# Fitting an antibody Fv to an archaeal KH domain protein

This site posed a problem of mixed chemistry. Greasy side chains lay among charged ones on the target's strands and helices, beside a polar turn, so a binder had to cover hydrocarbon without stranding hydrogen-bonding groups. The target was a KH domain-containing protein from a Candidatus Bathyarchaeota archaeon. All structures and binding outcomes here came from computational prediction, not from measurement.

Target: MERVVNVVREVAYAIVGPNKVKVEHSEGNQTLLITLRAVDRKSAGLLIGKNGRIISAIRVIAQVVGQSVNRTMKVVVEVFTEGNRA

Starting Fv: VH: EVQLEESGGGLVTPGGSLRLSCAASGYTISDYDSSWVRQTPEKRLEWVAFIMLDGSVKSYPDTVKGRFTISRDDAKNTLYLQMSSLQSEDTAMYYCTRMTNGLRDYWGRGTTLTVSS VL: QAVVTQESALTTSPGETVTLTCRSSTGADLDDYIINWVQEKPDHLFTGLIGATDIRLAGVPVRFSGSLIGGKAALTITGAQTEDEAIYFCALQKDNTWVFGGGTKLTVL

Structure prediction before any mutation:
Amino acid sequence: MERVVNVVREVAYAIVGPNKVKVEHSEGNQTLLITLRAVDRKSAGLLIGKNGRIISAIRVIAQVVGQSVNRTMKVVVEVFTEGNRA
Amino acid sequence: EVQLEESGGGLVTPGGSLRLSCAASGYTISDYDSSWVRQTPEKRLEWVAFIMLDGSVKSYPDTVKGRFTISRDDAKNTLYLQMSSLQSEDTAMYYCTRMTNGLRDYWGRGTTLTVSS
Amino acid sequence: QAVVTQESALTTSPGETVTLTCRSSTGADLDDYIINWVQEKPDHLFTGLIGATDIRLAGVPVRFSGSLIGGKAALTITGAQTEDEAIYFCALQKDNTWVFGGGTKLTVL
């Protein structure tokens, strides 16, 4: 599980910088939910990308890495922003 | 104290058009994904529109694609559903929703659309 | 096209464990889908319970749990309470699309 979270974290950090996104995760019995909580709308927009292309690519990488750990695991990646003016 | 308040429902004849509005308060609408869901008179739930938090991706089920358009005015903190070519099967209570983890964590109280001759 | 099937009604008693199911009408495994659960209480009060198949949303009581076993999605209430009397909808999610089930009316007597 930590390998998948670490890969997604490092990709997100490379795109926006480690101070621009908080990476959280939640585990169910069969699912890993990874939350990319961007500090502002610009950072969220970079993680999503034009027409959602970046977030789609992140989801593909996450699923492939997850399947290498457990073939039946589902990996869900979501982007939020805090809405703060900071 | 997140609140979603729908408005703009009413009676429309078949083939007509209507725009629903959803005023969001207690949060910034562009911080979350949003959707519209309807409940038919038979009490069935149907998703009818989705918009990603930055507005870049929109999706619709085939039953409404080409007839319904979701949009957002971030300055007014308001979500919209533009509906056209309305048919009797579009009669329903329409809810706007905020989305968390692909799930609708907050729902409005709904606004009613009736499509009737 | 009916894609999602749920029990129309179930009855339980306070303290009992009850399981609500959600499955495809075509009988296919739900492996390609993410399962969501929402609760409707009287006066059209909708709240989310379970996202990402088996992840409880914040503030949802721990007695609610989600699973996907043997091609059936399930919502289990361990130790049902009288306030759990409601209609429960599942939704099958694929990418940015959703299909809701018909809902299960749960009565707690």

Antibody residues carry the prefix H: (heavy chain) or L: (light chain), while target residues have none; numbering is sequential along each chain. In the starting model, the heavy chain met helical Arg41 and Ile48 and strand residue Phe80. The light chain lay against Leu33, Val76 and the turn from Gly28 to Gln30. Each candidate was built from the incumbent, the best design so far, and compared with it.

## CDR-L2 and the heavy-chain loops

The first candidate had glutamine in place of H:Asn101, in CDR-H3, and asparagine in place of L:Asp54, in CDR-L2. H:Asn101 had grazed Leu33 and Glu78, while L:Asp54 had rested on Gly28 and hydrogen-bonded to Thr31 and the backbone of Asn29 and Gln30. The pair was predicted to destabilize the complex severely, and the starting design stayed. No reliable pose emerged. Losing a carboxylate suited to the turn may have mattered, but the two replacements could not be separated.

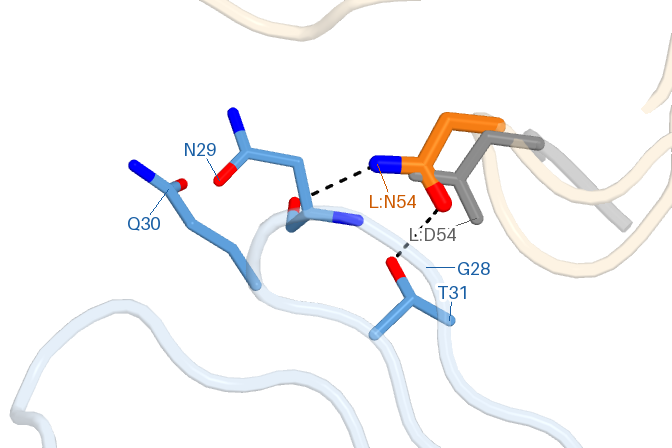
Asparagine in place of L:Asp54 beside Gly28, Asn29, Gln30 and Thr31, with the old side chain gray, the new one orange and target residues blue. The close-ups each come from a single predicted structure, whose polar contacts are dashed; the description keeps to bonds found in a majority of the models.

Next came arginine in place of H:Leu103, a CDR-H3 residue with no lasting target contact. This replacement hardly moved predicted binding and was not kept. The arginine found no steady partner either, which probably explained the indifference.

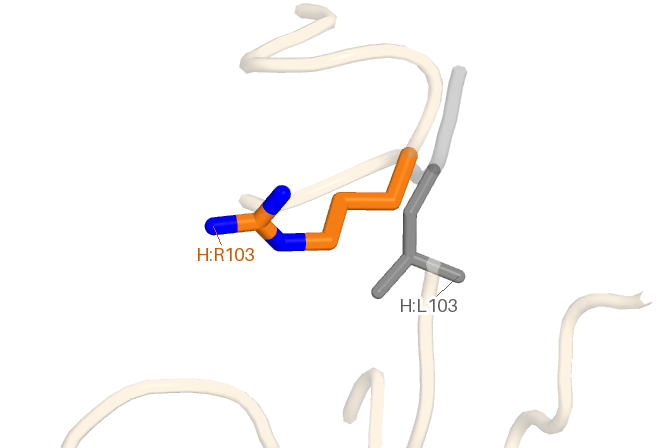
Arginine in place of H:Leu103, with no target residue near enough to draw.

Serine in place of H:Asp33 removed a CDR-H1 charge that had no consistent contact with the target. Next to the incumbent, this candidate was predicted to bind about equally well, and it was set aside. The serine also stayed clear, although H:Leu53 gained a contact with Phe80. The aspartate apparently contributed little.

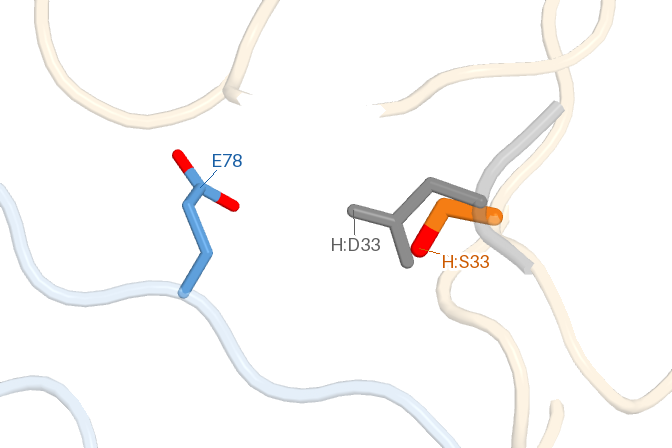
Serine in place of H:Asp33, shown with Glu78.

CDR-L2 was then changed by asparagine in place of L:Ile55, which had lain against Ser26, Glu27 and Leu33 on the strands flanking the turn. Predicted binding was impaired, and the incumbent held. No dependable pose was available to inspect, but a polar amide would plausibly cover Leu33 less well than branched hydrocarbon did.

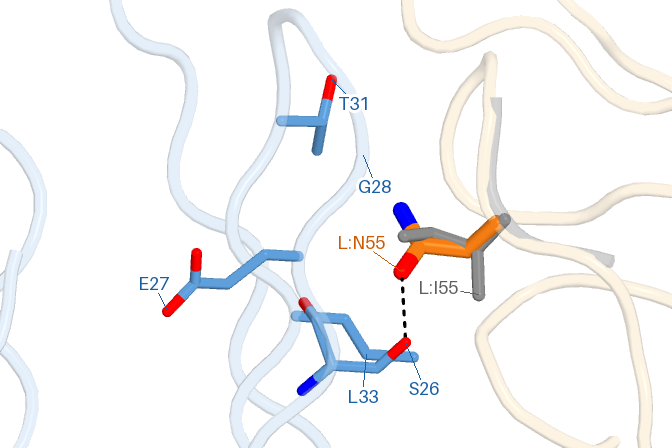
Asparagine in place of L:Ile55, among Ser26, Glu27, Gly28, Thr31 and Leu33.

## The heavy chain along the Glu78–Phe80 strand

Isoleucine in place of H:Tyr32 altered a CDR-H1 residue that had leaned on Phe80. The replacement stabilized the modelled complex, and this candidate became the incumbent. Isoleucine kept the Phe80 contact, while H:Thr100 lost its own. A compact aliphatic group may have fitted the ring more comfortably, though the contacts alone did not account for the gain.

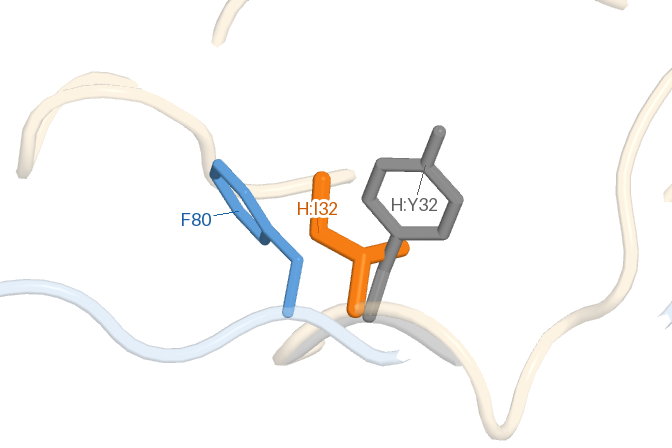
Isoleucine in place of H:Tyr32, next to Phe80.

In CDR-H2, H:Leu53 now nestled against Ile48, Val79 and Phe80, bridging helix and strand. Phenylalanine in its place badly impaired predicted binding and was discarded. The complex had no trustworthy pose. Both residues are hydrophobic, so shape was the likely trouble: a broad, rigid ring may not have fitted the space that leucine filled.

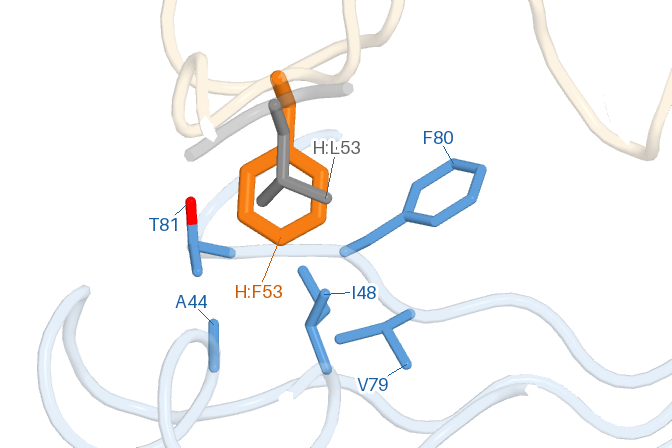
Phenylalanine in place of H:Leu53, with Ala44, Ile48, Val79, Phe80 and Thr81.

Arginine in place of H:Leu103 was tried again, now alongside H:Ile32; the leucine still had no steady contact. Next to the incumbent, this candidate was predicted to bind better, and it took over. The arginine lay on Leu33 and formed a salt bridge with Glu78. H:Thr100 gained contacts with Glu78 and Phe80, while H:Asn101 let go of Leu33 and Glu78. Since the same replacement had been neutral beside H:Tyr32, the smaller isoleucine may have let CDR-H3 settle differently.

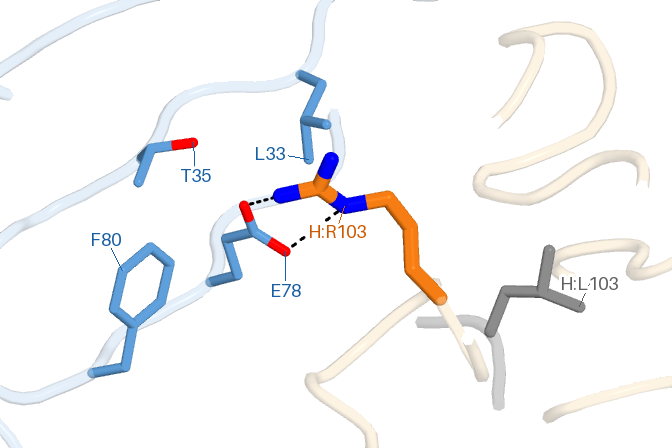
Arginine in place of H:Leu103, with Leu33, Thr35, Glu78 and Phe80.

The next candidate combined phenylalanine in place of H:Asn101, which now touched Arg59, with glycine in place of L:Asp31, a CDR-L1 residue with a backbone-mediated hydrogen bond to Lys74. Predicted binding was enhanced, and both were carried forward. The ring spread over Leu33, Val76 and Glu78, and both it and H:Gly102 made backbone-mediated hydrogen bonds with Glu78. L:Gly31 only brushed Lys74. H:Arg103 left Leu33 and approached the like-charged Arg37, and H:Thr100 released Glu78. Covering the greasy strand face was a plausible source of the gain, but neither replacement was tested alone.

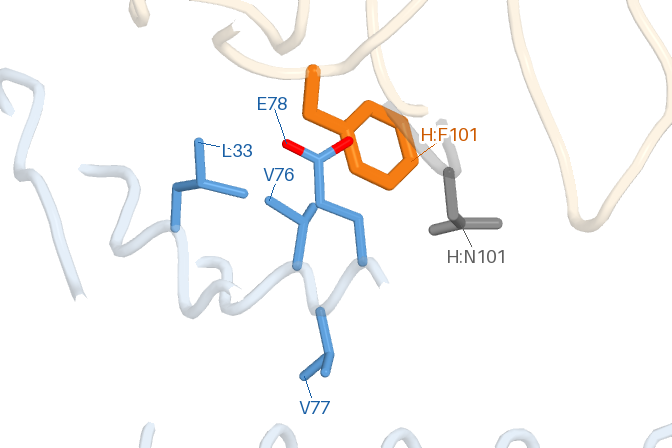
Phenylalanine in place of H:Asn101, with the old binder laid onto the new pose, beside Leu33, Val76, Val77 and Glu78.

## The light-chain loops and neighboring CDR-H3

Tyrosine in place of L:Asn96 enlarged a CDR-L3 residue that had made no steady contact. The modelled complex was about as stable as before, so the incumbent remained. The tyrosine did hydrogen-bond to Arg59, but such a bond at the rim may have done little more than replace one to water.

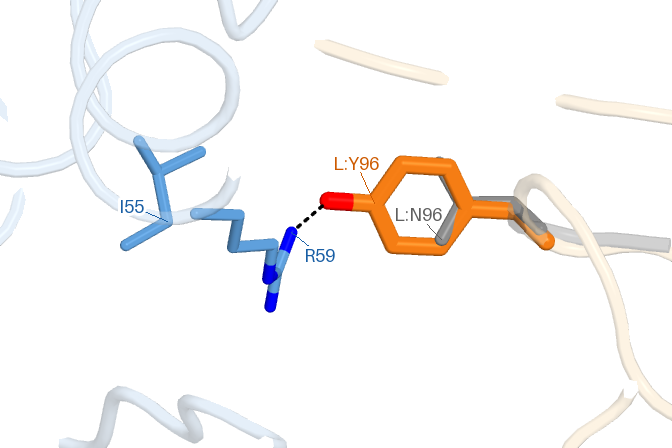
Tyrosine in place of L:Asn96, with Ile55 and Arg59 of the target.

Serine in place of L:Ala52 added a hydroxyl where CDR-L2 had skimmed Thr31 and Val76. It made little difference to predicted binding and was not adopted. Serine touched those residues and Leu33 only lightly, while H:Thr100 lost Phe80 and H:Gly102 lost its bond to Glu78. Either small side chain seemed acceptable.

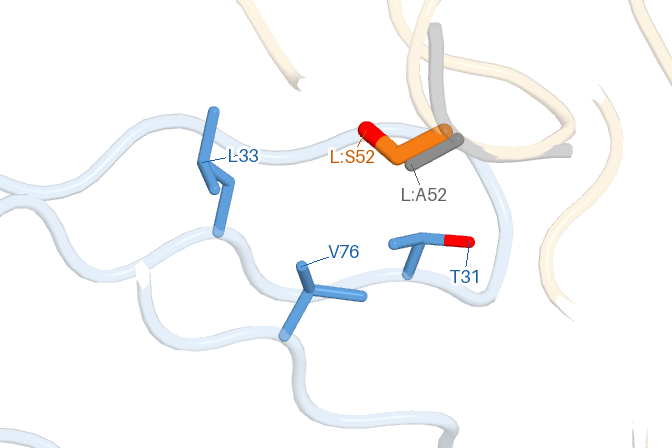
Serine in place of L:Ala52, near Thr31, Leu33 and Val76.

Lysine in place of H:Gly102 put a long side chain on a residue whose backbone had bonded to Glu78. This candidate was expected to bind about as well as the incumbent, which stayed. The lysine lay along Ser26 and Leu33 without forming a salt bridge. H:Ile32 and H:Thr100 slipped off Phe80, and H:Phe101 lost its Glu78 bond, so gains and losses may have cancelled.

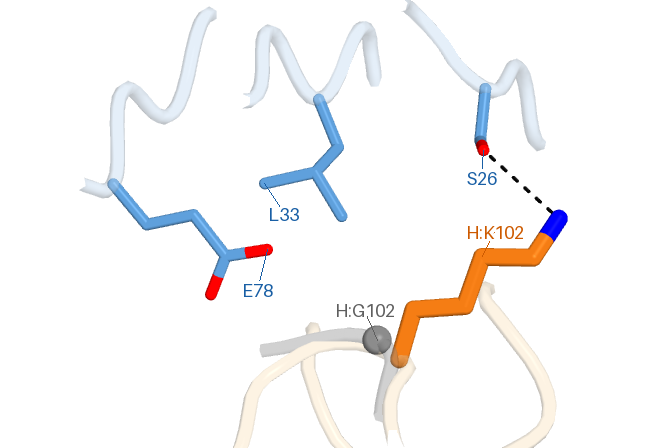
Lysine in place of H:Gly102, with Ser26, Leu33 and Glu78.

Leucine in place of H:Arg103 restored the original residue where arginine had rested on Phe80, close to Arg37. Predicted binding suffered a large impairment, and arginine was retained. Leucine made no steady contact, H:Phe101 lost Val76 and Glu78, and H:Asp33 came near the like-charged Glu78. Despite its positive neighbor, the arginine apparently helped seat CDR-H3 in this version of the antibody.

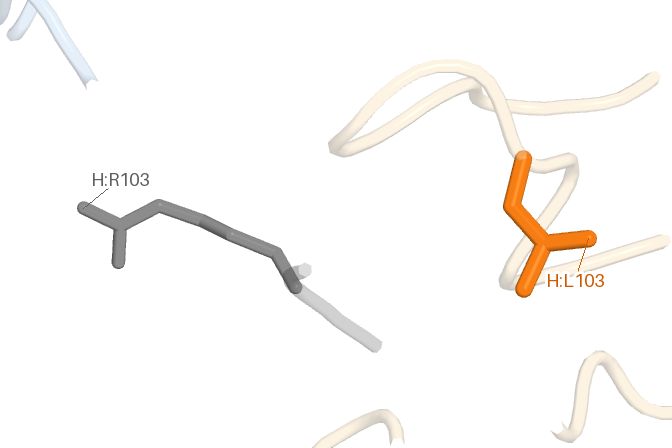
Leucine in place of H:Arg103, with the old binder laid onto the new pose and no target residue near enough to draw.

Asparagine in place of L:Asp54 was then paired with glutamine in place of L:Ile55. The aspartate had held the turn as before, and the isoleucine had covered Glu27, Thr31 and Leu33. Together they strongly destabilized the predicted complex and were dropped. Asparagine kept Gly28 and Asn29 but lost the bonds to Gln30 and Thr31. Glutamine hydrogen-bonded to Ser26 and still touched Leu33, while two CDR-H3 contacts disappeared. A thinner hydrogen-bond network and a more polar cover for Leu33 could each have contributed.

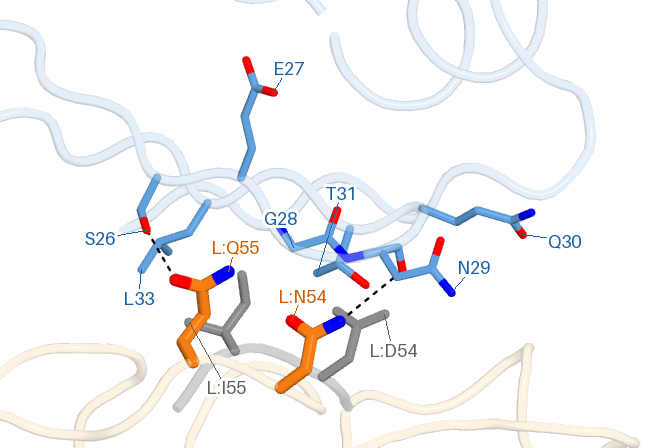
Asparagine in place of L:Asp54 and glutamine in place of L:Ile55, along Ser26 through Thr31 and Leu33.

## CDR-L1 and CDR-H3

Phenylalanine in place of L:Gly31 added bulk where glycine had only brushed Lys74. Predicted binding scarcely moved, and glycine stayed. The ring reached Thr72 and Met73, suggesting that this edge had room to spare but offered little reward for filling it.

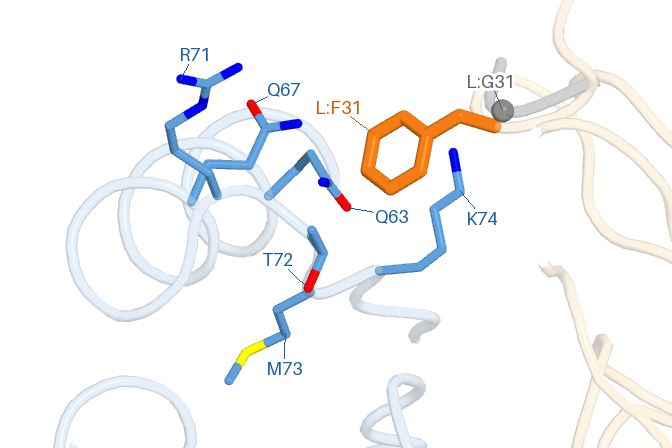
Phenylalanine in place of L:Gly31, with Gln63, Gln67, Arg71, Thr72, Met73 and Lys74.

Phenylalanine in place of H:Arg103 set an aromatic ring where arginine had lain on Phe80 near Arg37. Next to the incumbent, the candidate was predicted to bind far more weakly, and it was not kept. The ring found no steady contact, and H:Phe101 lost Leu33, although L:Gly31 and L:Ala52 gained backbone-mediated bonds. As with leucine, hydrophobicity did not substitute for arginine, whose reach or positive charge near Glu78 may have mattered.

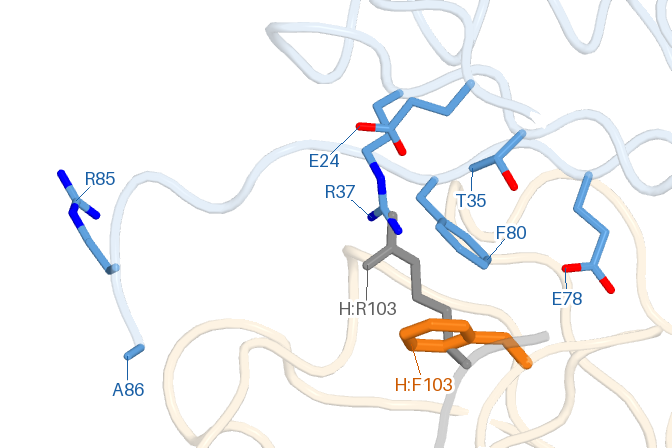
Phenylalanine in place of H:Arg103, with Glu24, Thr35, Arg37, Glu78, Phe80, Arg85 and Ala86.

CDR-L1 was also changed by threonine in place of L:Leu30, which had no regular contact with the target. There was no net effect on predicted binding, and the incumbent stood. Threonine likewise stayed out of the interface, and a bond gained between L:Gly31 and Lys74 may have offset one lost between H:Gly102 and Glu78.

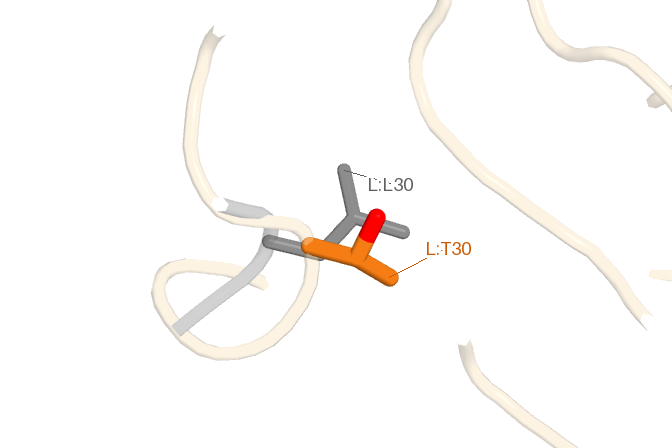
Threonine in place of L:Leu30, with no target residue near enough to draw.

## The interface as a whole

The best design carried four replacements: H:Ile32, H:Phe101, H:Arg103 and L:Gly31. It was predicted to bind far better than the starting Fv, with a confidently modelled interface.

Final Fv: VH: EVQLEESGGGLVTPGGSLRLSCAASGYTISDIDSSWVRQTPEKRLEWVAFIMLDGSVKSYPDTVKGRFTISRDDAKNTLYLQMSSLQSEDTAMYYCTRMTFGRRDYWGRGTTLTVSS VL: QAVVTQESALTTSPGETVTLTCRSSTGADLGDYIINWVQEKPDHLFTGLIGATDIRLAGVPVRFSGSLIGGKAALTITGAQTEDEAIYFCALQKDNTWVFGGGTKLTVL

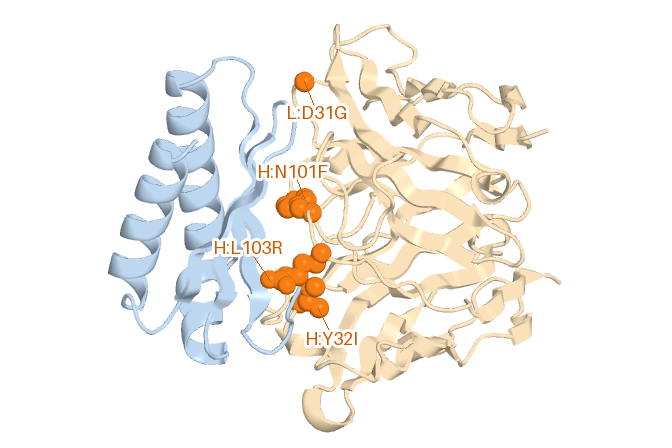
The whole final complex, with the target pale blue, the binder pale orange and side chains that differ from the start as orange spheres.

The predictions favored close hydrophobic coverage of the target's strands. Phe80 was met by H:Ile32, H:Leu53, H:Thr100 and H:Arg103, while H:Leu53 also joined H:Met52 on Ile48. The best design laid aromatic H:Phe101 over Leu33 and Val76, with backbone-mediated bonds from CDR-H3 to Glu78, though that ring's benefit was seen only together with L:Gly31. Arginine was preferred at heavy position 103 once H:Ile32 was present.

At the turn, the models favored keeping the carboxylate of L:Asp54 beside the hydrocarbon of L:Ile55, although the aspartate was never replaced alone. Changes at heavy positions 33 and 102 and light positions 30, 31, 52 and 96 were tolerated without gain. The predictions argued against phenylalanine at heavy position 53, leucine or phenylalanine in place of H:Arg103, and amide side chains in the CDR-L2 pair that held the turn.